# Designing a minibinder against a putative bacterial pterin-4-alpha-carbinolamine dehydratase

Target sequence: MTAQELAQQHCTPQKGAHKRLSGETLAKHLLTVPGWIEADNHIAKDFQFTDYEQVVGFVNQVAALATAEDHHPDIMFGFNRVRIVFTTHSVRGVSMNDLICAARIEAMRSA

Starting binder (82 residues): GSEEEKKIKEFLDEELEKAKEKNPKLGEVVAKWVENIFESYKKKGKLPNETIRIYFWKDPKDEDDYSGIEFSKESLEEYLKR

In silico complex, binder last:
């Protein structure tokens, strides 16, 4: 599946352990979203910006996406940096929802 | 709107004020997020089904020193019981 194809999908309720991604399956999906790294059943990426106005603009775009998909990351932001962290609590780990949202965020930046 | 809508607005406004009291930069971002949540509720009748966590790094040299808030479904449900 290409990054563009993944970014066109929508988050859906994730139920059951079979929806959890791990190991090589997760690693292969992460290749489609460069810079997103798995740790402790989460995926995360840091984004760097030249000024705070760009940080606020980016965080606000992520907020709109998260509300539209009903799948919300943890967001940490500073004057020049944002860290976005996704996980899917209902599967106690990473699901396709996390990857879809990561891909949608990457698509926002390429547009 | 409805009595539930008014309570949801009150809850979101209180959470925004907590964020502003902790840090103006955190408040700036939370204000937009609160707006998105309330508009989504008005259009679709749905609230976030997950805890939303937003943190501001006050000192770029110390990532463990931050201001943050959490919006949880449980906190909202408790508020609606008032």

The site comprised the target strand around D74 to F77, its flanking loops, and a helical surface including Y52, V59, A63 and T67. The binder's first strand paired with target I75 and F77, while its second helix lay against the helical surface.

All structures were computed, and every effect came from comparing predicted interfaces, with nothing measured. Each step applied edits to the binder that was best at the time, called the template.

## The paired strand and the helix beside it

Step 1, L47P/I52V/Y55Q, scored below the template. Binder Q55 kept the tyrosine's backbone bonds to target I75 and F77, V52 still met target H72, and P47 gave up a faint contact with target D70. Binder W33 lost target A63, H72 and I75, suggesting that the helix sat differently.

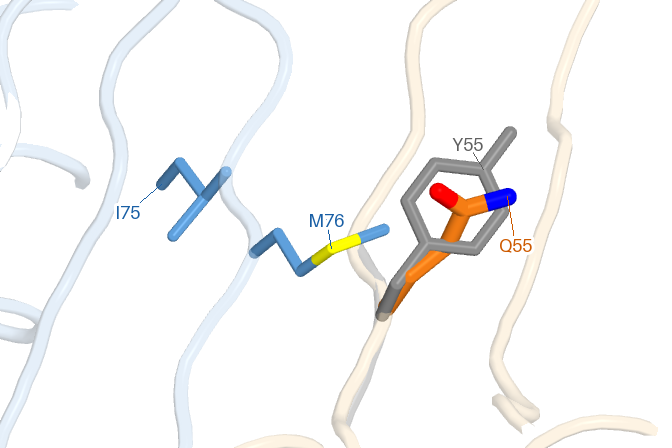
Y55Q beside target I75 and M76, with the old side chain gray, the new one orange and target residues blue. Only one of the repeated predictions is pictured each time, with dashes for its possible hydrogen bonds; only those that persist from model to model count as bonds in the text.

In step 2, W33F/P60D was predicted to strengthen binding and became the template. Binder F33 retained target A63 and I75 but not H72. In the loop after the strand, where proline had made no lasting contact, binder D60 rested on target G78 and hydrogen-bonded to F79, N80 and R81. A carboxylate is well suited to accepting bonds from a loop's backbone amides, although the two edits were not separated.

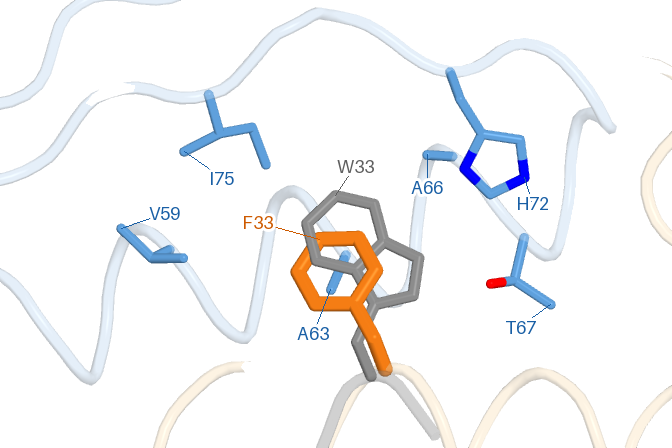
W33F among target V59, A63, A66, T67, H72 and I75.

With E50L/I54D/F56V, step 3 was far less likely to bind, by the model, and could not be placed reliably. Binder E50 had hydrogen-bonded to target H71 and H72, which a leucine side chain cannot do. The other edits put a charge beside target F77 and removed a ring that had covered F77 to F79.

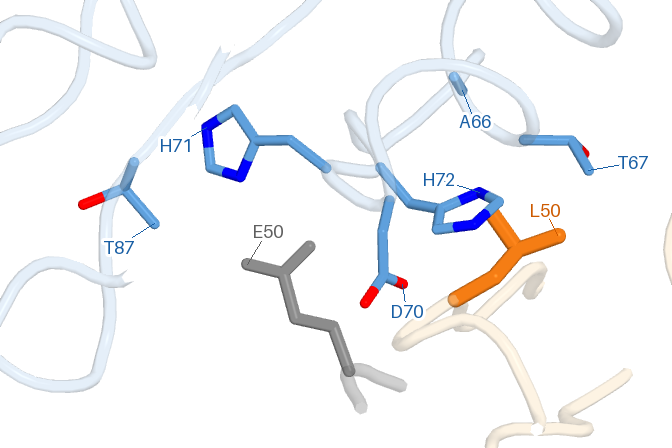
E50L, laid onto the template's pose, near target A66, T67, D70, H71, H72 and T87.

The modelled interaction became much weaker in step 4, with L26E/D60P/E63D. Binder D63 preserved the salt bridges to target R81 and R83, but P60 surrendered the aspartate's hydrogen bonds and only grazed R81. Binder E26 also brought a charge against target F77, so either change could have been costly.

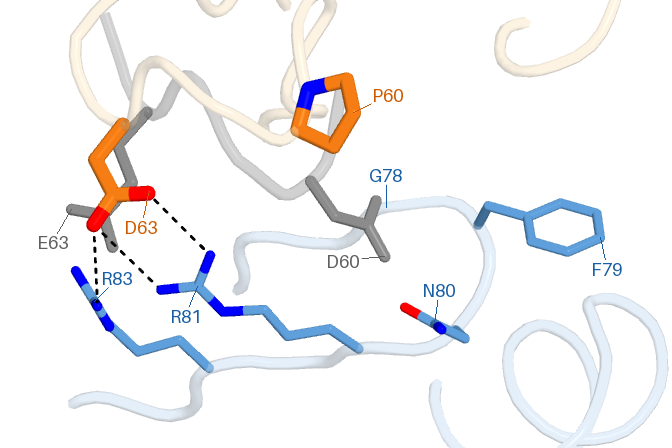
D60P and E63D beside target G78, F79, N80, R81 and R83.

Step 5 introduced N36S/I52V, which was predicted to weaken binding. Binder N36 had leaned on target T67, whereas serine hardly reached A64 or T67. Binder V52 kept target H72, and F33 exchanged target I75 for H72. Smaller side chains may have left this region less well filled.

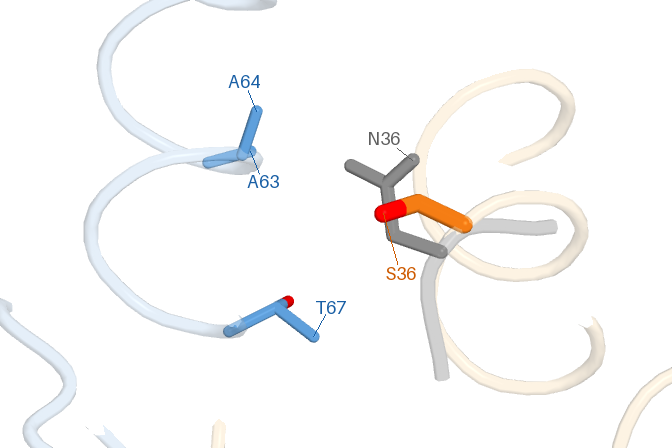
N36S facing target A63, A64 and T67.

## The strand and its flanking loops

F33W/I52R/D60N, in step 6, scored far below the template. Binder W33 met the same target residues as phenylalanine, and N60 still hydrogen-bonded to target F79, N80 and R81, though without a charge. Binder R52 bonded to the backbone of target H72, while E50 lost its bonds to H71 and H72. The arginine may have displaced the glutamate.

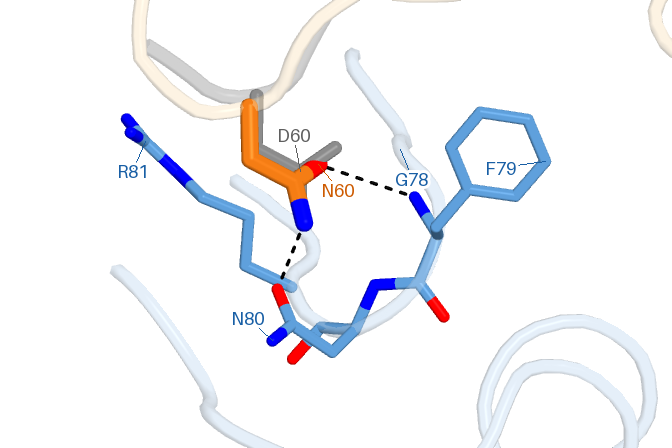
D60N against target G78, F79, N80 and R81.

Step 7 combined L26M/E28Y/I52Q/W57D and was predicted to weaken binding greatly, leaving no dependable model of the complex. Binder W57 had spread across target M76, F77, G78, R81 and R83. Aspartate could complement the arginines' charge but could not cover that surface, making it the likeliest cause among the four edits.

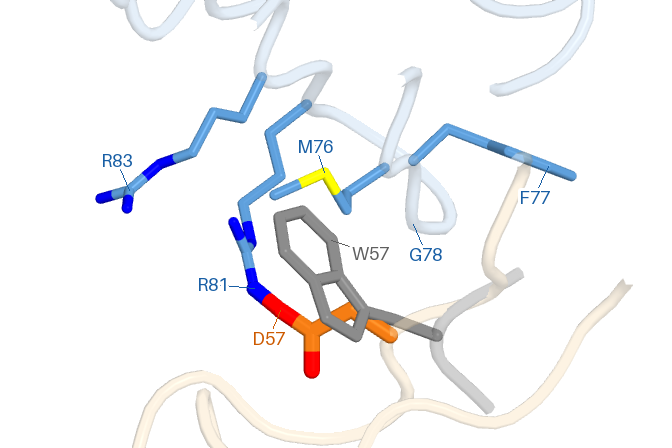
W57D beside target M76, F77, G78, R81 and R83.

In step 8, L26F/I52V/I54R/E63D made the modelled interaction much weaker. Binder F26 reached target F77, and V52 and D63 kept their predecessors' partners. However, binder R54 moved from target F77 to I75, and F33 lost target A63 and I75. A long, charged side chain probably disturbed this nonpolar patch.

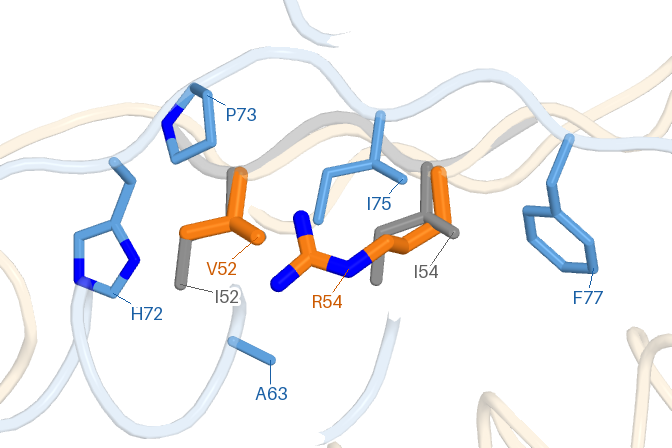
I54R and I52V near target A63, H72, P73, I75 and F77.

The N23P/Y55M variant of step 9 was much less likely to bind, by the model. Binder position 23 stayed clear of the target, and M55 kept both the strand pairing and the contact with target M76. Yet binder D60 lost target G78, F79 and N80. Contacts at the edited positions did not explain that change.

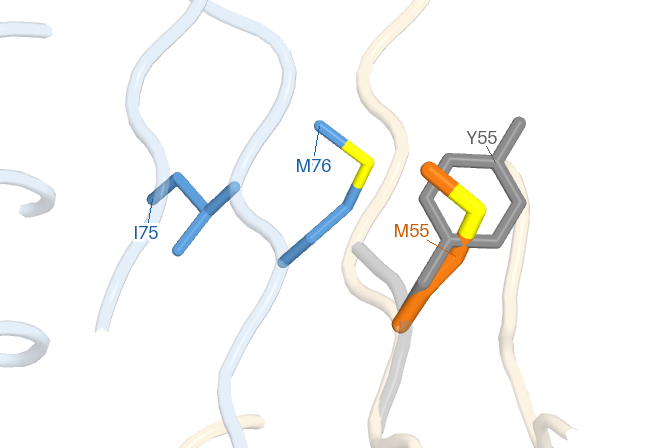
Y55M beside target I75 and M76.

Step 10, N36D/F56M, scored about level with the template, which was retained. Binder D36 only brushed target A64 and T67. Binder M56 gave up target G78 but kept F77 and F79 and added Y52, suggesting that a long, flexible nonpolar side chain could stand in for the ring.

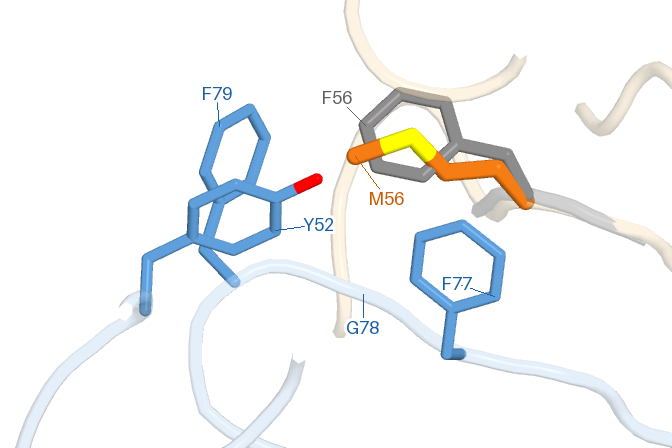
F56M among target Y52, F77, G78 and F79.

A weaker modelled interaction followed I52Y/R53N/K58V in step 11. Binder N53 hydrogen-bonded to target D74 but could not replace arginine's salt bridge. The new binder tyrosine still met target H72, and V58 remained at the fringe of target F79. Binder E50 also lost its bond to the H72 backbone, as it had with the bulky arginine in step 6.

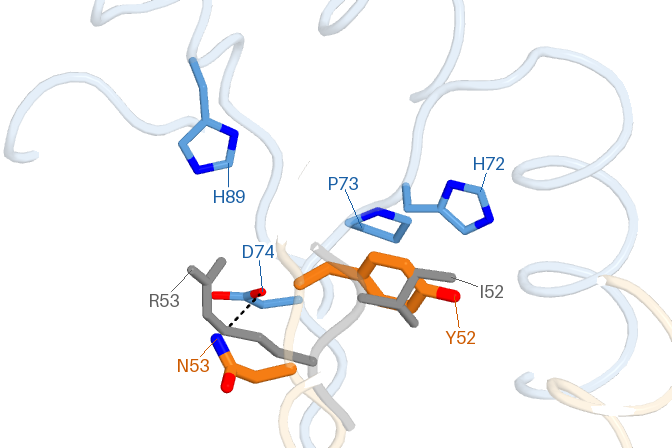
R53N and I52Y near target H72, P73, D74 and H89.

## The nonpolar patch and the target helix

Step 12 tested L26M/I54V/Y55M, which scored below the template. Binder M26 extended over target Y52 and F77 to F79, V54 added target I75, and M55 kept the tyrosine's partners. Meanwhile binder K32 and N36 lost target N60 and T67, so the gains may have come at the expense of contact farther along the helix.

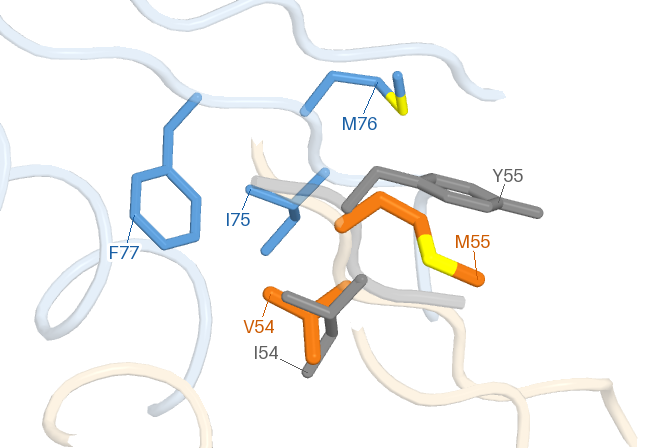
Y55M and I54V against target I75, M76 and F77.

With N36L/S40K/T51D in step 13, the modelled interaction became stronger, and the edits were carried forward. Binder L36 covered target A63, A64 and T67, where asparagine had met only T67. Binder K40 reached the backbone of target T67 with a hydrogen bond, while D51 only skimmed target H72. Leucine plausibly suited the small alanine side chains, though its share of the gain was not isolated.

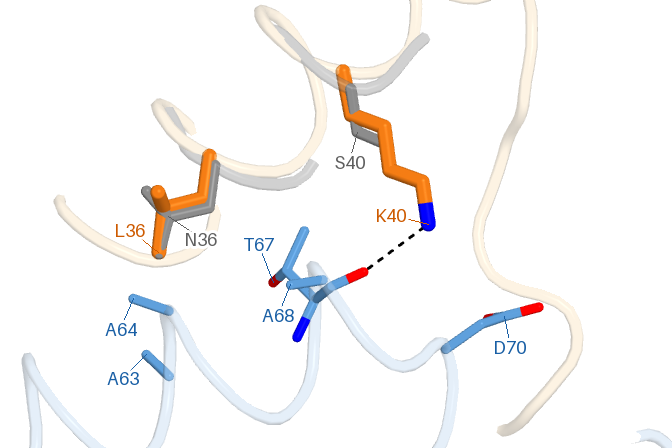
N36L and S40K along target A63, A64, T67, A68 and D70.

Step 14, N49S/I54V/I69A/F71I, scored above the template and replaced it. Binder S49 added a side-chain hydrogen bond to target D70 alongside the existing backbone bond, and V54 kept target F77. Binder positions 69 and 71, on the second strand, stayed off the target. Binder F33 regained target H72 and Y55 reached target D74, perhaps because smaller side chains let the binder settle differently.

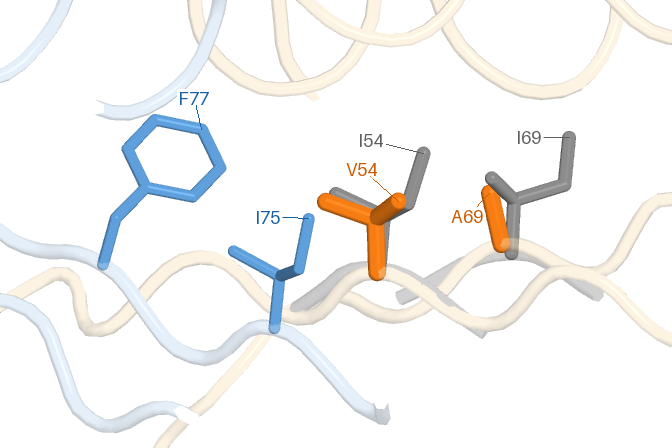
I54V and I69A, shown with target I75 and F77.

F33W/L36A/S49K/D60P was predicted to weaken binding in step 15. The binder shifted, and its W33 left target A63, H72 and I75 for V56, V59, N60 and F77. Binder A36 lost contact with the target helix, K49 no longer hydrogen-bonded to target D70, and P60 again gave up the loop bonds. Any of these could have contributed.

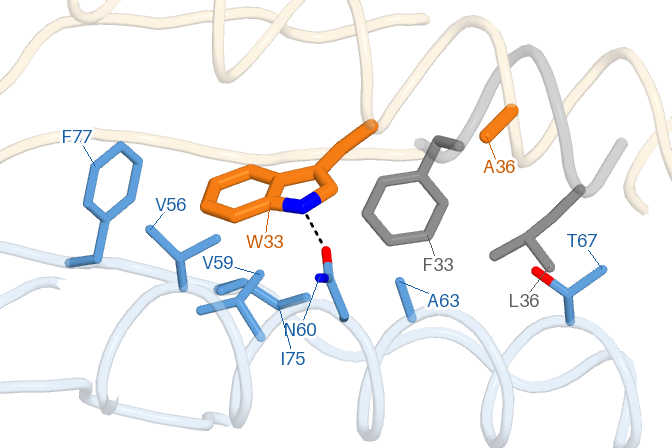
F33W and L36A near target V56, V59, N60, A63, T67, I75 and F77.

## The two faces of the strand

In step 16, L26A/P48E/R53A fell far below the template's score. Binder A53 kept its backbone pairing with target I75 but lost the salt bridge to D74 and a hydrogen bond to H89. Binder A26 drew closer to target Y52 and F77, and E48 had no stable partner. Together with step 11, this suggested that the arginine's charge and reach mattered.

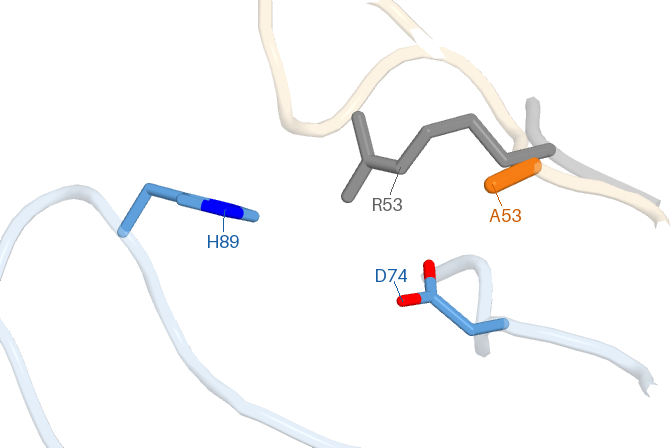
R53A facing target D74 and H89.

Step 17, V29S/F56L, left the design far less likely to bind, by the model. Binder S29 hydrogen-bonded to target Y52 but lost V59. Binder L56 held target F77 without reaching G78 or F79, whereas methionine in step 10 had kept F79. Both edits appeared to thin the nonpolar cover around F77.

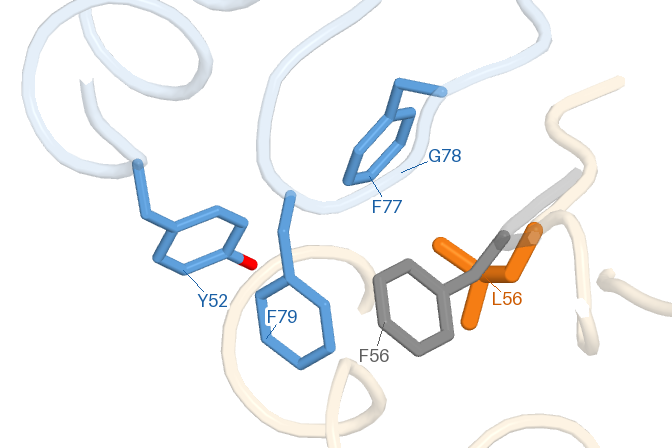
F56L near target Y52, F77, G78 and F79.

E28A/Y55A greatly weakened the modelled interaction in step 18. Binder E28 had scarcely met target Y52, so its removal cost little direct contact. Binder A55 preserved the strand pairing but no longer reached target D74 or M76, and binder W57 and D60 both lost target G78. Backbone pairing at position 55 was probably insufficient without a side chain over M76.

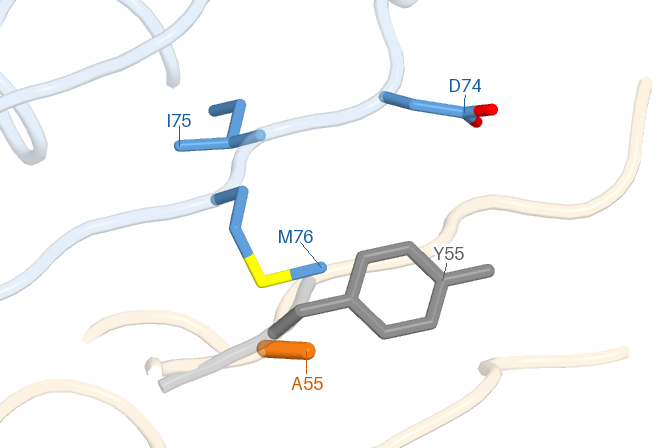
Y55A beside target D74, I75 and M76.

Step 19, S49L/Y55K, left predicted binding essentially unchanged, and the template stayed. Binder L49 kept the backbone bond to target D70 and replaced serine's side-chain bond with simple contact. Binder K55 lost target D74 but still lay on M76, presumably through the nonpolar part of its chain.

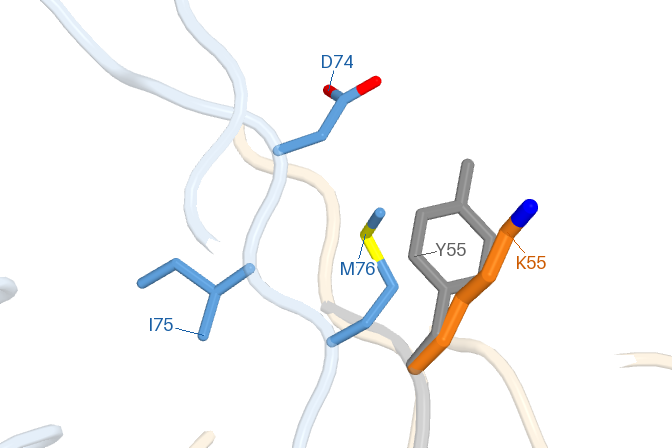
Y55K beside target D74, I75 and M76.

## The resulting design

The best design came from step 14 and carried W33F/N36L/S40K/N49S/T51D/I54V/P60D/I69A/F71I. It scored far above the starting binder, and its interface was predicted with confidence.

Final binder: GSEEEKKIKEFLDEELEKAKEKNPKLGEVVAKFVELIFEKYKKKGKLPSEDIRVYFWKDDKDEDDYSGAEISKESLEEYLKR

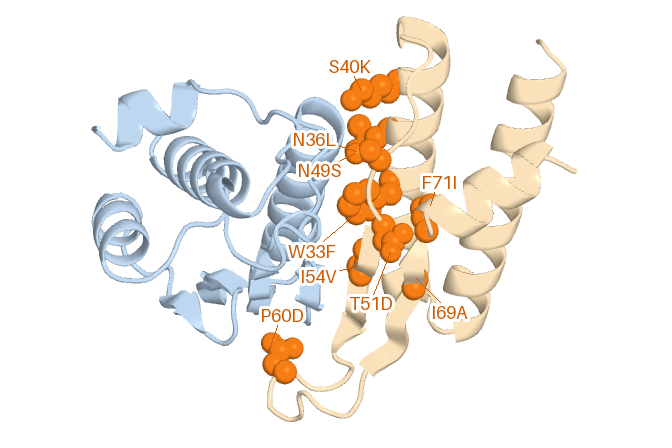
The whole final complex, with the target pale blue, the binder pale orange and side chains that differ from the start as orange spheres.

## What the target favored

The predictions favored a binder strand paired with target I75 and F77, with fitting side chains on both faces. Because edits always came in groups, the individual preferences remained inferences. On one face, binder R53 complemented target D74, and W57 covered target M76 and the nearby arginines. Tyrosine was the safest choice at binder position 55. Lysine was tolerated there, but variants with glutamine, methionine or alanine scored lower, so reaching M76 was not enough. On the other face, target F77 suited valine or isoleucine at binder position 54 and phenylalanine, or possibly methionine, at 56.

Along the binder helix, the model preferred nonpolar V29, F33 and L36 against target V59, A63 and I75, with binder K40 reaching the backbone of target T67. Acidic binder residues secured both ends of the strand: E50 at target H71 and H72, D60 at the F79 to R81 loop, and E63 at R81 and R83. Isoleucine at binder position 52 sat well beside E50, while position 49 accepted serine or leucine.

The predictions argued against charges at binder position 54, bulky replacements at 52, proline at 60, and shortening the side chains at 53, 55 or 57. Added contacts around binder position 26 never accompanied a higher score, so they were no substitute for keeping the strand, helix and loops engaged together.